Changing a minibinder against an ArsR family regulator

The surface this binder covers is a largely hydrophobic patch formed by the target's first helices, with an exposed β-strand along one side and charged residues around the rim. The target is an ArsR family transcriptional regulator from Streptosporangiaceae, possibly one domain of the full protein. The binder has 81 residues, arranged as three helices, a loop and a short terminal strand.

Target sequence: MSPSSLHPEIHRLEEAGLLLATAVGRSRVLSIDQTHPVVKPLTEILDYLYGPGVIIAEEFGPVSEIELLLIFGSWAARHNGEPGPPPHDIDVLVVGSAKRADVYAAADRAQVRIGLPVNPVLASRRRWQEASDALIRQIKASPTIDLTPIEAGRKERDP

Starting binder: NREAEELAEEIARAAREAEESAESPEEAAERAREITRKYEEKVKDSDNEELRLVPELFSFFIDLAARSDGYRDFSNFQLRV

A model of the two together, with the target as the first chain:
């Protein structure tokens, strides 16, 4: 992070207790006060704008035949408010008939940009709808983050 | 502090609505900044210092995220400066 990226208001935020600072060697490490009630809505918008979901959605965009794209597992749980350690990887469910090679290539591209492993799980539409196996039932009963684009034919914007 | 939470929720909701029609990640971020500046102006005369700082906190993190290459986990954020 270059010094030019720092806002001059860091000291005001620090003095107000919204940012916490500790010395680590020759550096200062800033963190947000996780107990402050503004943290939840702040992290929600930042995840929406800049989170791994944005990167995953972008990298999977060229993959044909994806009908549903979800983050599940511990990532989704942490970002739905369940406490726990930071996730070390990101589990992604890909529903539809996309080719395995295309899905894994997209996951690899996302992993490079995110810096964490992106683990895709492929499921057919029938497997998802019937939910006859334990994994699909577990995903449906757990927090998820839906990355599936709103119907492309309904959007006016140009990629 | 309840006021600050409600303001933060309102800013996040407004920013999300404003960027729903954005055509790129860069446009979405700019719309989020515009919303943040709008709320900064709305609260600039408030007696509540914490309330005035909520939009500044949003602006700081939006700018930080926009300049970062790759992912940051904002639920467990640390920034070395």
């Amino acid at each position: 992070m270059s010094p030019s990226s720092l806002h001059p208001e860091i000291h005001r935020l620090e003095e107000a207790g919204l940012l916490l600072a500790t010395a680590v060697g020759r550096s200062r490490v800033l963190s947000i006060d996780q107990t402050h009630p503004v943290v939840k809505p702040l992290t929600e918008i930042l995840d929406y704008l800049y989170g791994p979901g944005v990167i995953i959605a972008e990298e999977f965009g060229p993959v044909s035949e994806i009908e549903l794209l979800l983050i599940f597992g511990s990532w989704a749980a942490r970002h739905n408010g369940e406490p726990g350690p930071p996730p070390h990887d990101i589990d992604v469910l890909v529903v539809g008939s996309a080719k395995r090679a295309d899905v894994y290539a997209a996951a690899d591209r996302a992993q490079v940009r995110i810096g964490l492993p992106v683990n895709p799980v492929l499921a057919s539409r029938r497997r998802w709808q019937e939910a006859s196996d334990a994994l699909i039932r577990q995903i449906k009963a757990s927090p998820t983050i839906d990355l599936t684009p709103i119907e492309a034919g309904r959007k006016e914007r140009d990629p | 502090n309840r006021e600050a939470e409600e303001l933060a929720e309102e800013i996040a909701r407004a920013a999300r609505e404003a960027e729903e029609s954005a055509e790129s990640p860069e446009e979405a971020a700019e719309r989020a900044r515009e919303i943040t500046r709008k709320y900064e102006e709305k609260v600039k005369d408030s007696d509540n210092e914490e309330l005035r700082l909520v939009p500044e906190l949003f602006s700081f993190f939006i700018d930080l995220a926009a300049r970062s290459d790759g992912y940051r986990d904002f639920s467990n954020f640390q920034l070395r400066v």

All structures and outcomes here come from computation, so every statement about binding is a prediction and none is a measurement. Each mutant is compared with the parent sequence, meaning the best design up to that point. Changes are always in the binder, and residues of the target are labelled as such.

1. E19→Q + E23→K + A32→L + R80→L ranks about level with the parent sequence, which stays in place. In helix 1, Q19 still touches target Y48 but gives up the glutamate's hydrogen bond to it and its contact with target L49. In helix 2, L32 reaches target L49 better than alanine did, while A29 loses target Y50. Loop residue K23 makes no lasting contact, and L80 in the strand lies against target S27 as arginine did. The small gains and losses may cancel.

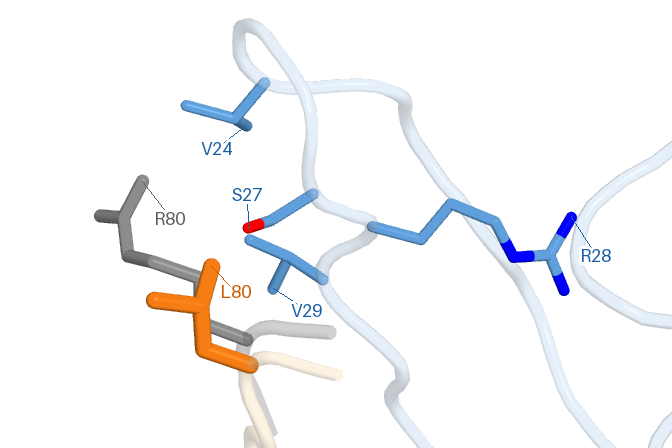
R80→L near target V24, S27, R28 and V29, with the old side chain gray, the new one orange and target residues blue. These views use one predicted model apiece and draw its polar contacts as dashes; the text counts only contacts that most of the models share.

2. With E50→L, the modelled interface holds steady, and the change is not kept. This helix 3 residue trades a hydrogen bond to target H36 for nonpolar contact with target L18 and H36. A site between a leucine and a histidine can plausibly use either chemistry.

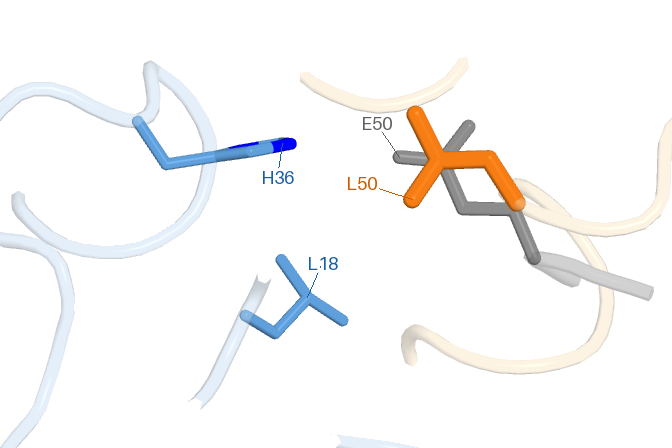
E50→L beside target L18 and H36.

3. F74→L ranks higher and becomes the parent sequence. In the loop after helix 3, phenylalanine rested only on target L46. Leucine contacts target I32, L42, T43 and L46, and its backbone hydrogen-bonds to target Q34. A smaller, branched side chain probably settles further into this hydrophobic hollow than a rigid ring can, so less bulk can give more contact.

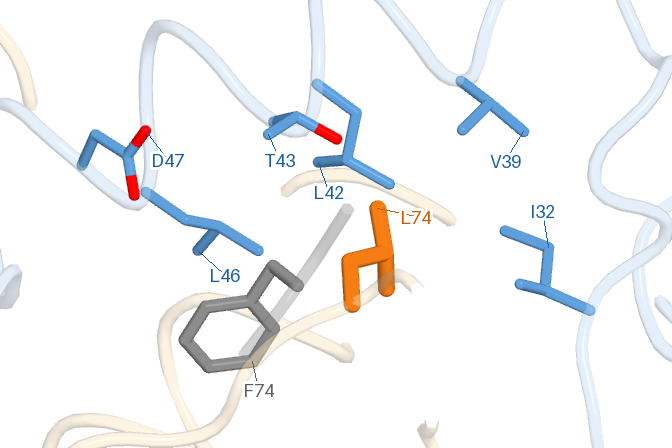
F74→L among target I32, V39, L42, T43, L46 and D47.

4. S24→M + Q78→L + V81→Q ranks far lower and is dropped. The mutant cannot be placed reliably on the target, so only the old contacts can be read. Loop residue S24 had no regular partner, Q78 lay against target V29, and V81 paired its backbone with target R28 while touching target L30. A polar glutamine may suit that last site poorly, but the three changes cannot be separated.

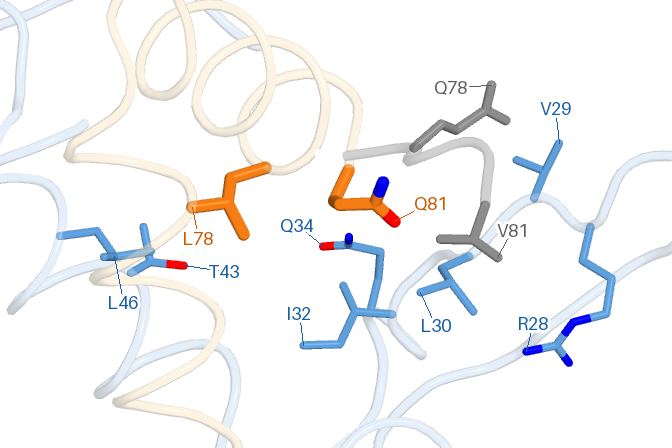
V81→Q and Q78→L, laid onto the parent's pose, near target R28, V29 and L30.

5. E23→M + A32→I + L57→M + R67→S leaves the ranking essentially unchanged, and the parent sequence stands. I32 adds target I45 to its contact with target L49. In helix 3, M57 keeps target L13 and L18 but swaps target L42 for H36 and V38. M23 stays clear of the target, and S67 gives up a marginal contact. The packing seems to be rearranged without net benefit.

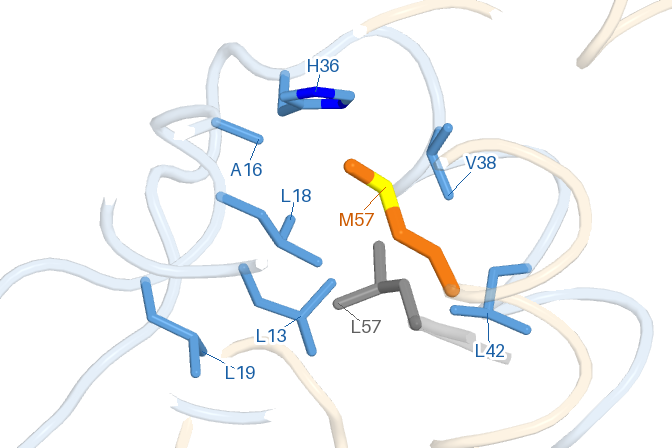
L57→M among target L13, L18, H36, V38 and L42.

6. After F77→T, the modelled interface deteriorates sharply, so phenylalanine stays. Its ring lay against L30 and S31 of the target's strand, whereas threonine only grazes that region. L74 also loses its backbone hydrogen bond to target Q34. This single change suggests that the large ring both covers the strand and steadies the neighbouring loop.

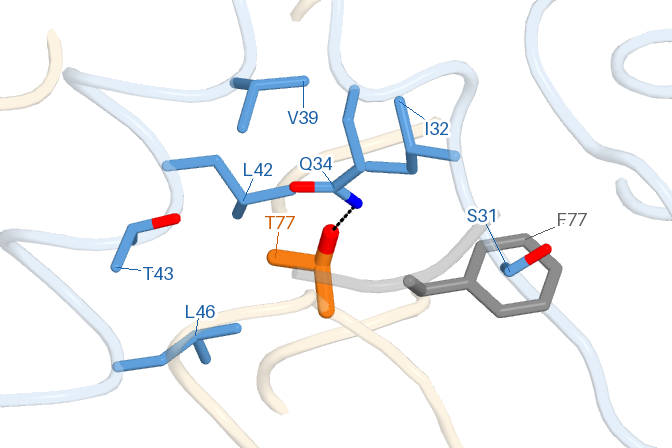
F77→T near target S31, I32 and Q34.

7. A32→S + A65→E + L74→F + F77→R ranks much lower and is discarded. No trustworthy arrangement of the complex emerges. The changes put polar or charged groups where A32 met target L49, A65 met target Y50 and F77 met the target's strand, and they undo the gain at position 74. Losing F77 is a reasonable suspect after the previous mutant, though any of the four may contribute.

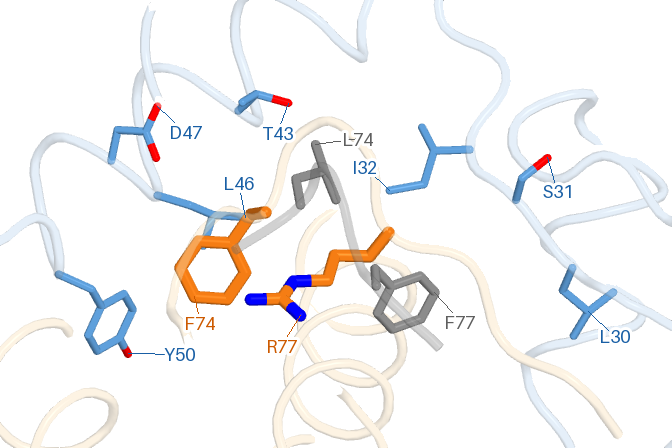
L74→F and F77→R near target L30, S31, I32, T43 and L46.

8. R80→Q makes no appreciable difference to the ranking and is not carried forward. Glutamine keeps the contact with target S27 and adds a hydrogen bond to it. Such a bond may bring little if it merely replaces one with water. With arginine, leucine and glutamine all accommodated, this strand position looks permissive.

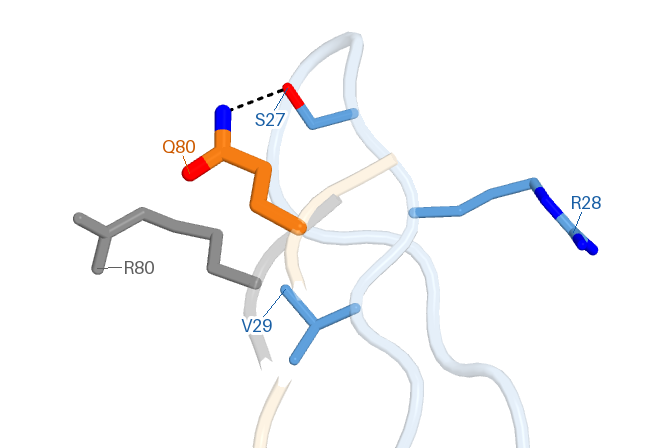
R80→Q beside target S27, R28 and V29.

9. With A15→I + A29→R + E56→R + R67→A, the modelled interface improves, and all four enter the parent sequence. In helix 1, I15 extends from target I45 to L49. In helix 2, alanine hardly reached the target, but R29 lies along target L49 and Y50, hydrogen-bonds to that leucine's backbone and forms a salt bridge with target E58. In helix 3, R56 exchanges a salt bridge with target R12 for one with target E9, while A67 remains peripheral. The new arginines sit near like charges, target R113 and R12, but the added contacts apparently outweigh any repulsion. No single change can be given the credit.

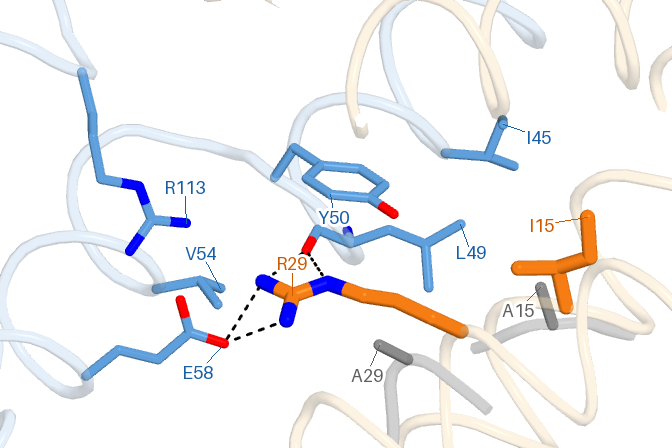
A29→R and A15→I with target I45, L49, Y50, V54, E58 and R113.

10. A4→V ranks much the same as the parent sequence and is set aside. At the start of helix 1, alanine only skims target V38, and valine only skims target H36 and V38. The position is probably too distant for a little extra bulk to count.

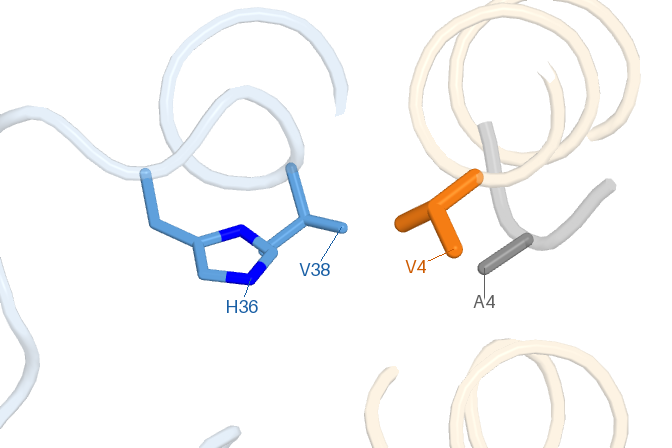
A4→V near target H36 and V38.

11. Under L57→A, the modelled interface neither improves nor deteriorates, and leucine is retained. Leucine touched target L13, L18, L19 and L42, while alanine touches only target V38. L53 and F58 pick up contacts with target A16 and V38 respectively, which may compensate, but the contacts do not fully explain this tolerance. A central position need not be an essential one.

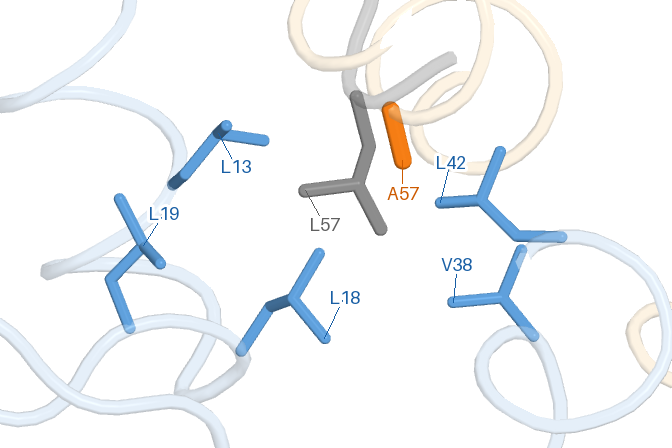
L57→A among target L13, L18, L19, V38 and L42.

12. E5→V + L53→A + S75→R ranks higher, making it the new parent sequence. In helix 1, V5 meets target P37 as glutamate did, now with a wholly nonpolar side chain. In helix 3, A53 gives up leucine's contact with target R12, while R56 gains contact with that residue and E49 with target E15 and A16. Loop residue R75 only brushes target Q34 and P86. The smaller residue at 53 might let its helix sit closer, but none of the changes is tested alone.

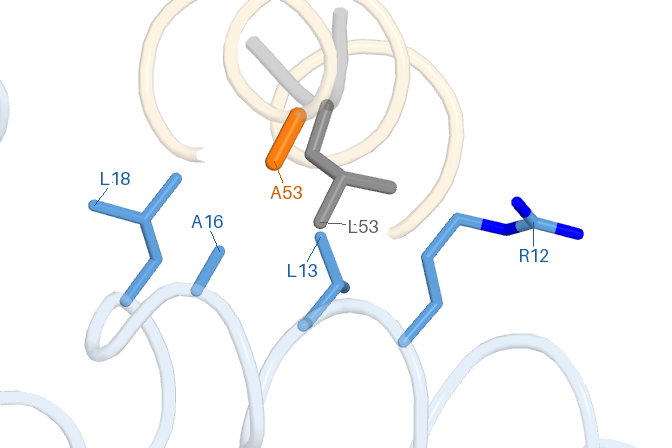
L53→A near target R12, L13, A16 and L18.

13. E40→I + K42→R + Y71→P causes the modelled interface to deteriorate severely, and it is rejected. Positions 40 and 42 in helix 2 stay away from the target before and after. In the loop, Y71 nestled against target G51, P52, W75 and I114 and hydrogen-bonded, backbone to backbone, with target R113. Proline, which has neither an aromatic ring nor a backbone NH, keeps none of this. The binder shifts, and helix 1 loses contacts with target V38 and P41. Y71→P is the likeliest cause, although it is not isolated.

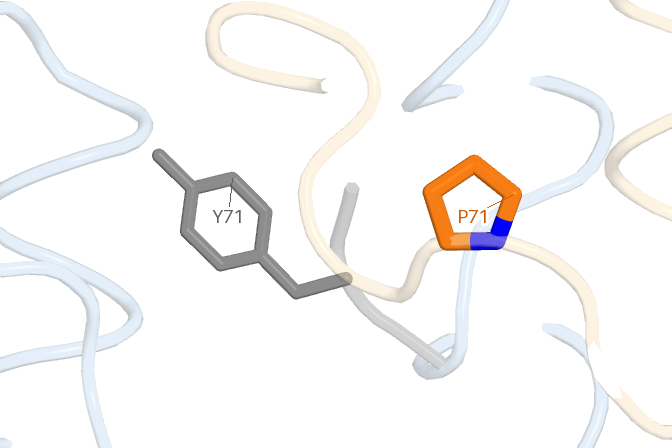
Y71→P, with the parent binder laid onto the mutant's pose and no target residue close enough to draw.

14. S68→I ranks on a par with the parent sequence, which is kept. Neither side chain at this end of helix 3 engages the target consistently, so the added hydrophobic surface presumably has nothing to cover.

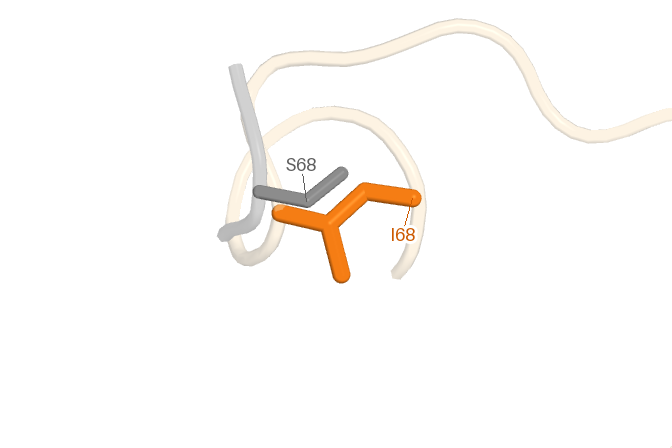
S68→I, with no target residue close enough to draw.

15. A4→G + E49→I + A66→V + L79→K ranks far lower and goes no further. In helix 3, I49 removes a like-charge pairing with target E15 and V66 gains contact with target Y50, both seemingly helpful. In the strand, however, K79 keeps the backbone bond to target L30 but loses leucine's side-chain contact with it. G4 still only grazes target V38, and glycine can loosen a helix. The lost leucine packing is a plausible cause, though the blame may be shared.

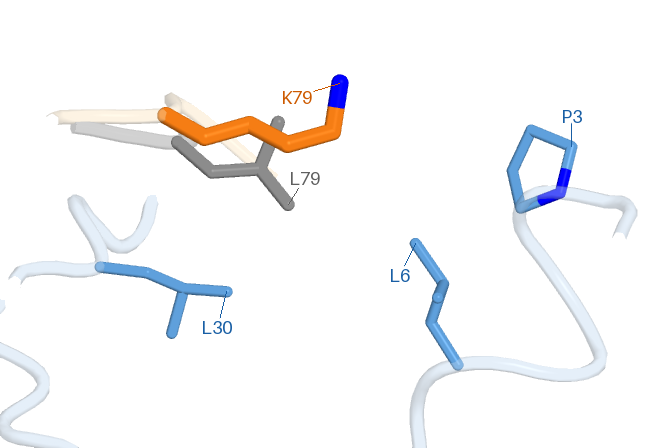
L79→K near target P3, L6 and L30.

16. V5→Y ranks lower, so valine remains. Tyrosine reaches target P41 as well as P37, and R16 gains a salt bridge with target E44, but in helix 2, P25 loses target V54 and E58. The bulky ring may nudge the helical bundle, so that a local gain costs contact elsewhere.

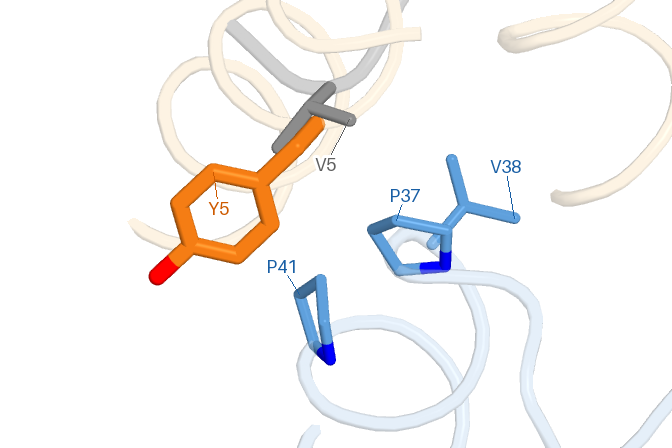
V5→Y beside target P37, V38 and P41.

The best design overall is mutant 12, which carries E5→V + A15→I + A29→R + L53→A + E56→R + R67→A + F74→L + S75→R. It ranks far higher than the starting binder, and its interface is predicted with confidence.

Final binder: NREAVELAEEIARAIREAEESAESPEEARERAREITRKYEEKVKDSDNEELRAVPRLFSFFIDLAAASDGYRDLRNFQLRV

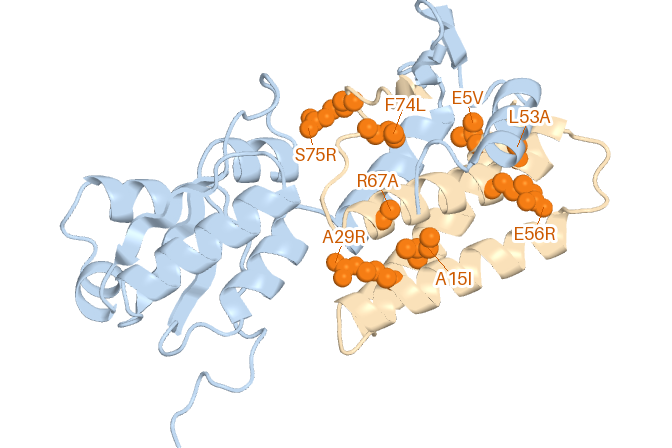
The whole final complex, with the target pale blue, the binder pale orange and side chains that differ from the start as orange spheres.

Against this target, the predictions favor a hydrophobic helical face supported by a well-seated loop and strand. F58, F60 and F61 cover the patch around target L13, L19, L42 and L46, though they are never varied. The clearest single-change evidence supports leucine over phenylalanine at 74, a large ring at 77 and compact valine over tyrosine at 5. Grouped changes suggest keeping aromatic Y71 against target P52 and W75, and nonpolar L79 and V81 against target L30, with their backbone pairing intact.

At the rim, the predictions favor a combination of I15 against target I45 and L49 with arginines at 29 and 56 reaching target E58 and E9. Small A53 arrives in another favorable group. Positions 4, 50, 57, 68 and 80 tolerate the single changes tried without gaining from them. The changes to avoid are a small polar residue at 77, a bulky ring at 5 and, less certainly, proline at 71 or polar side chains at 79 and 81.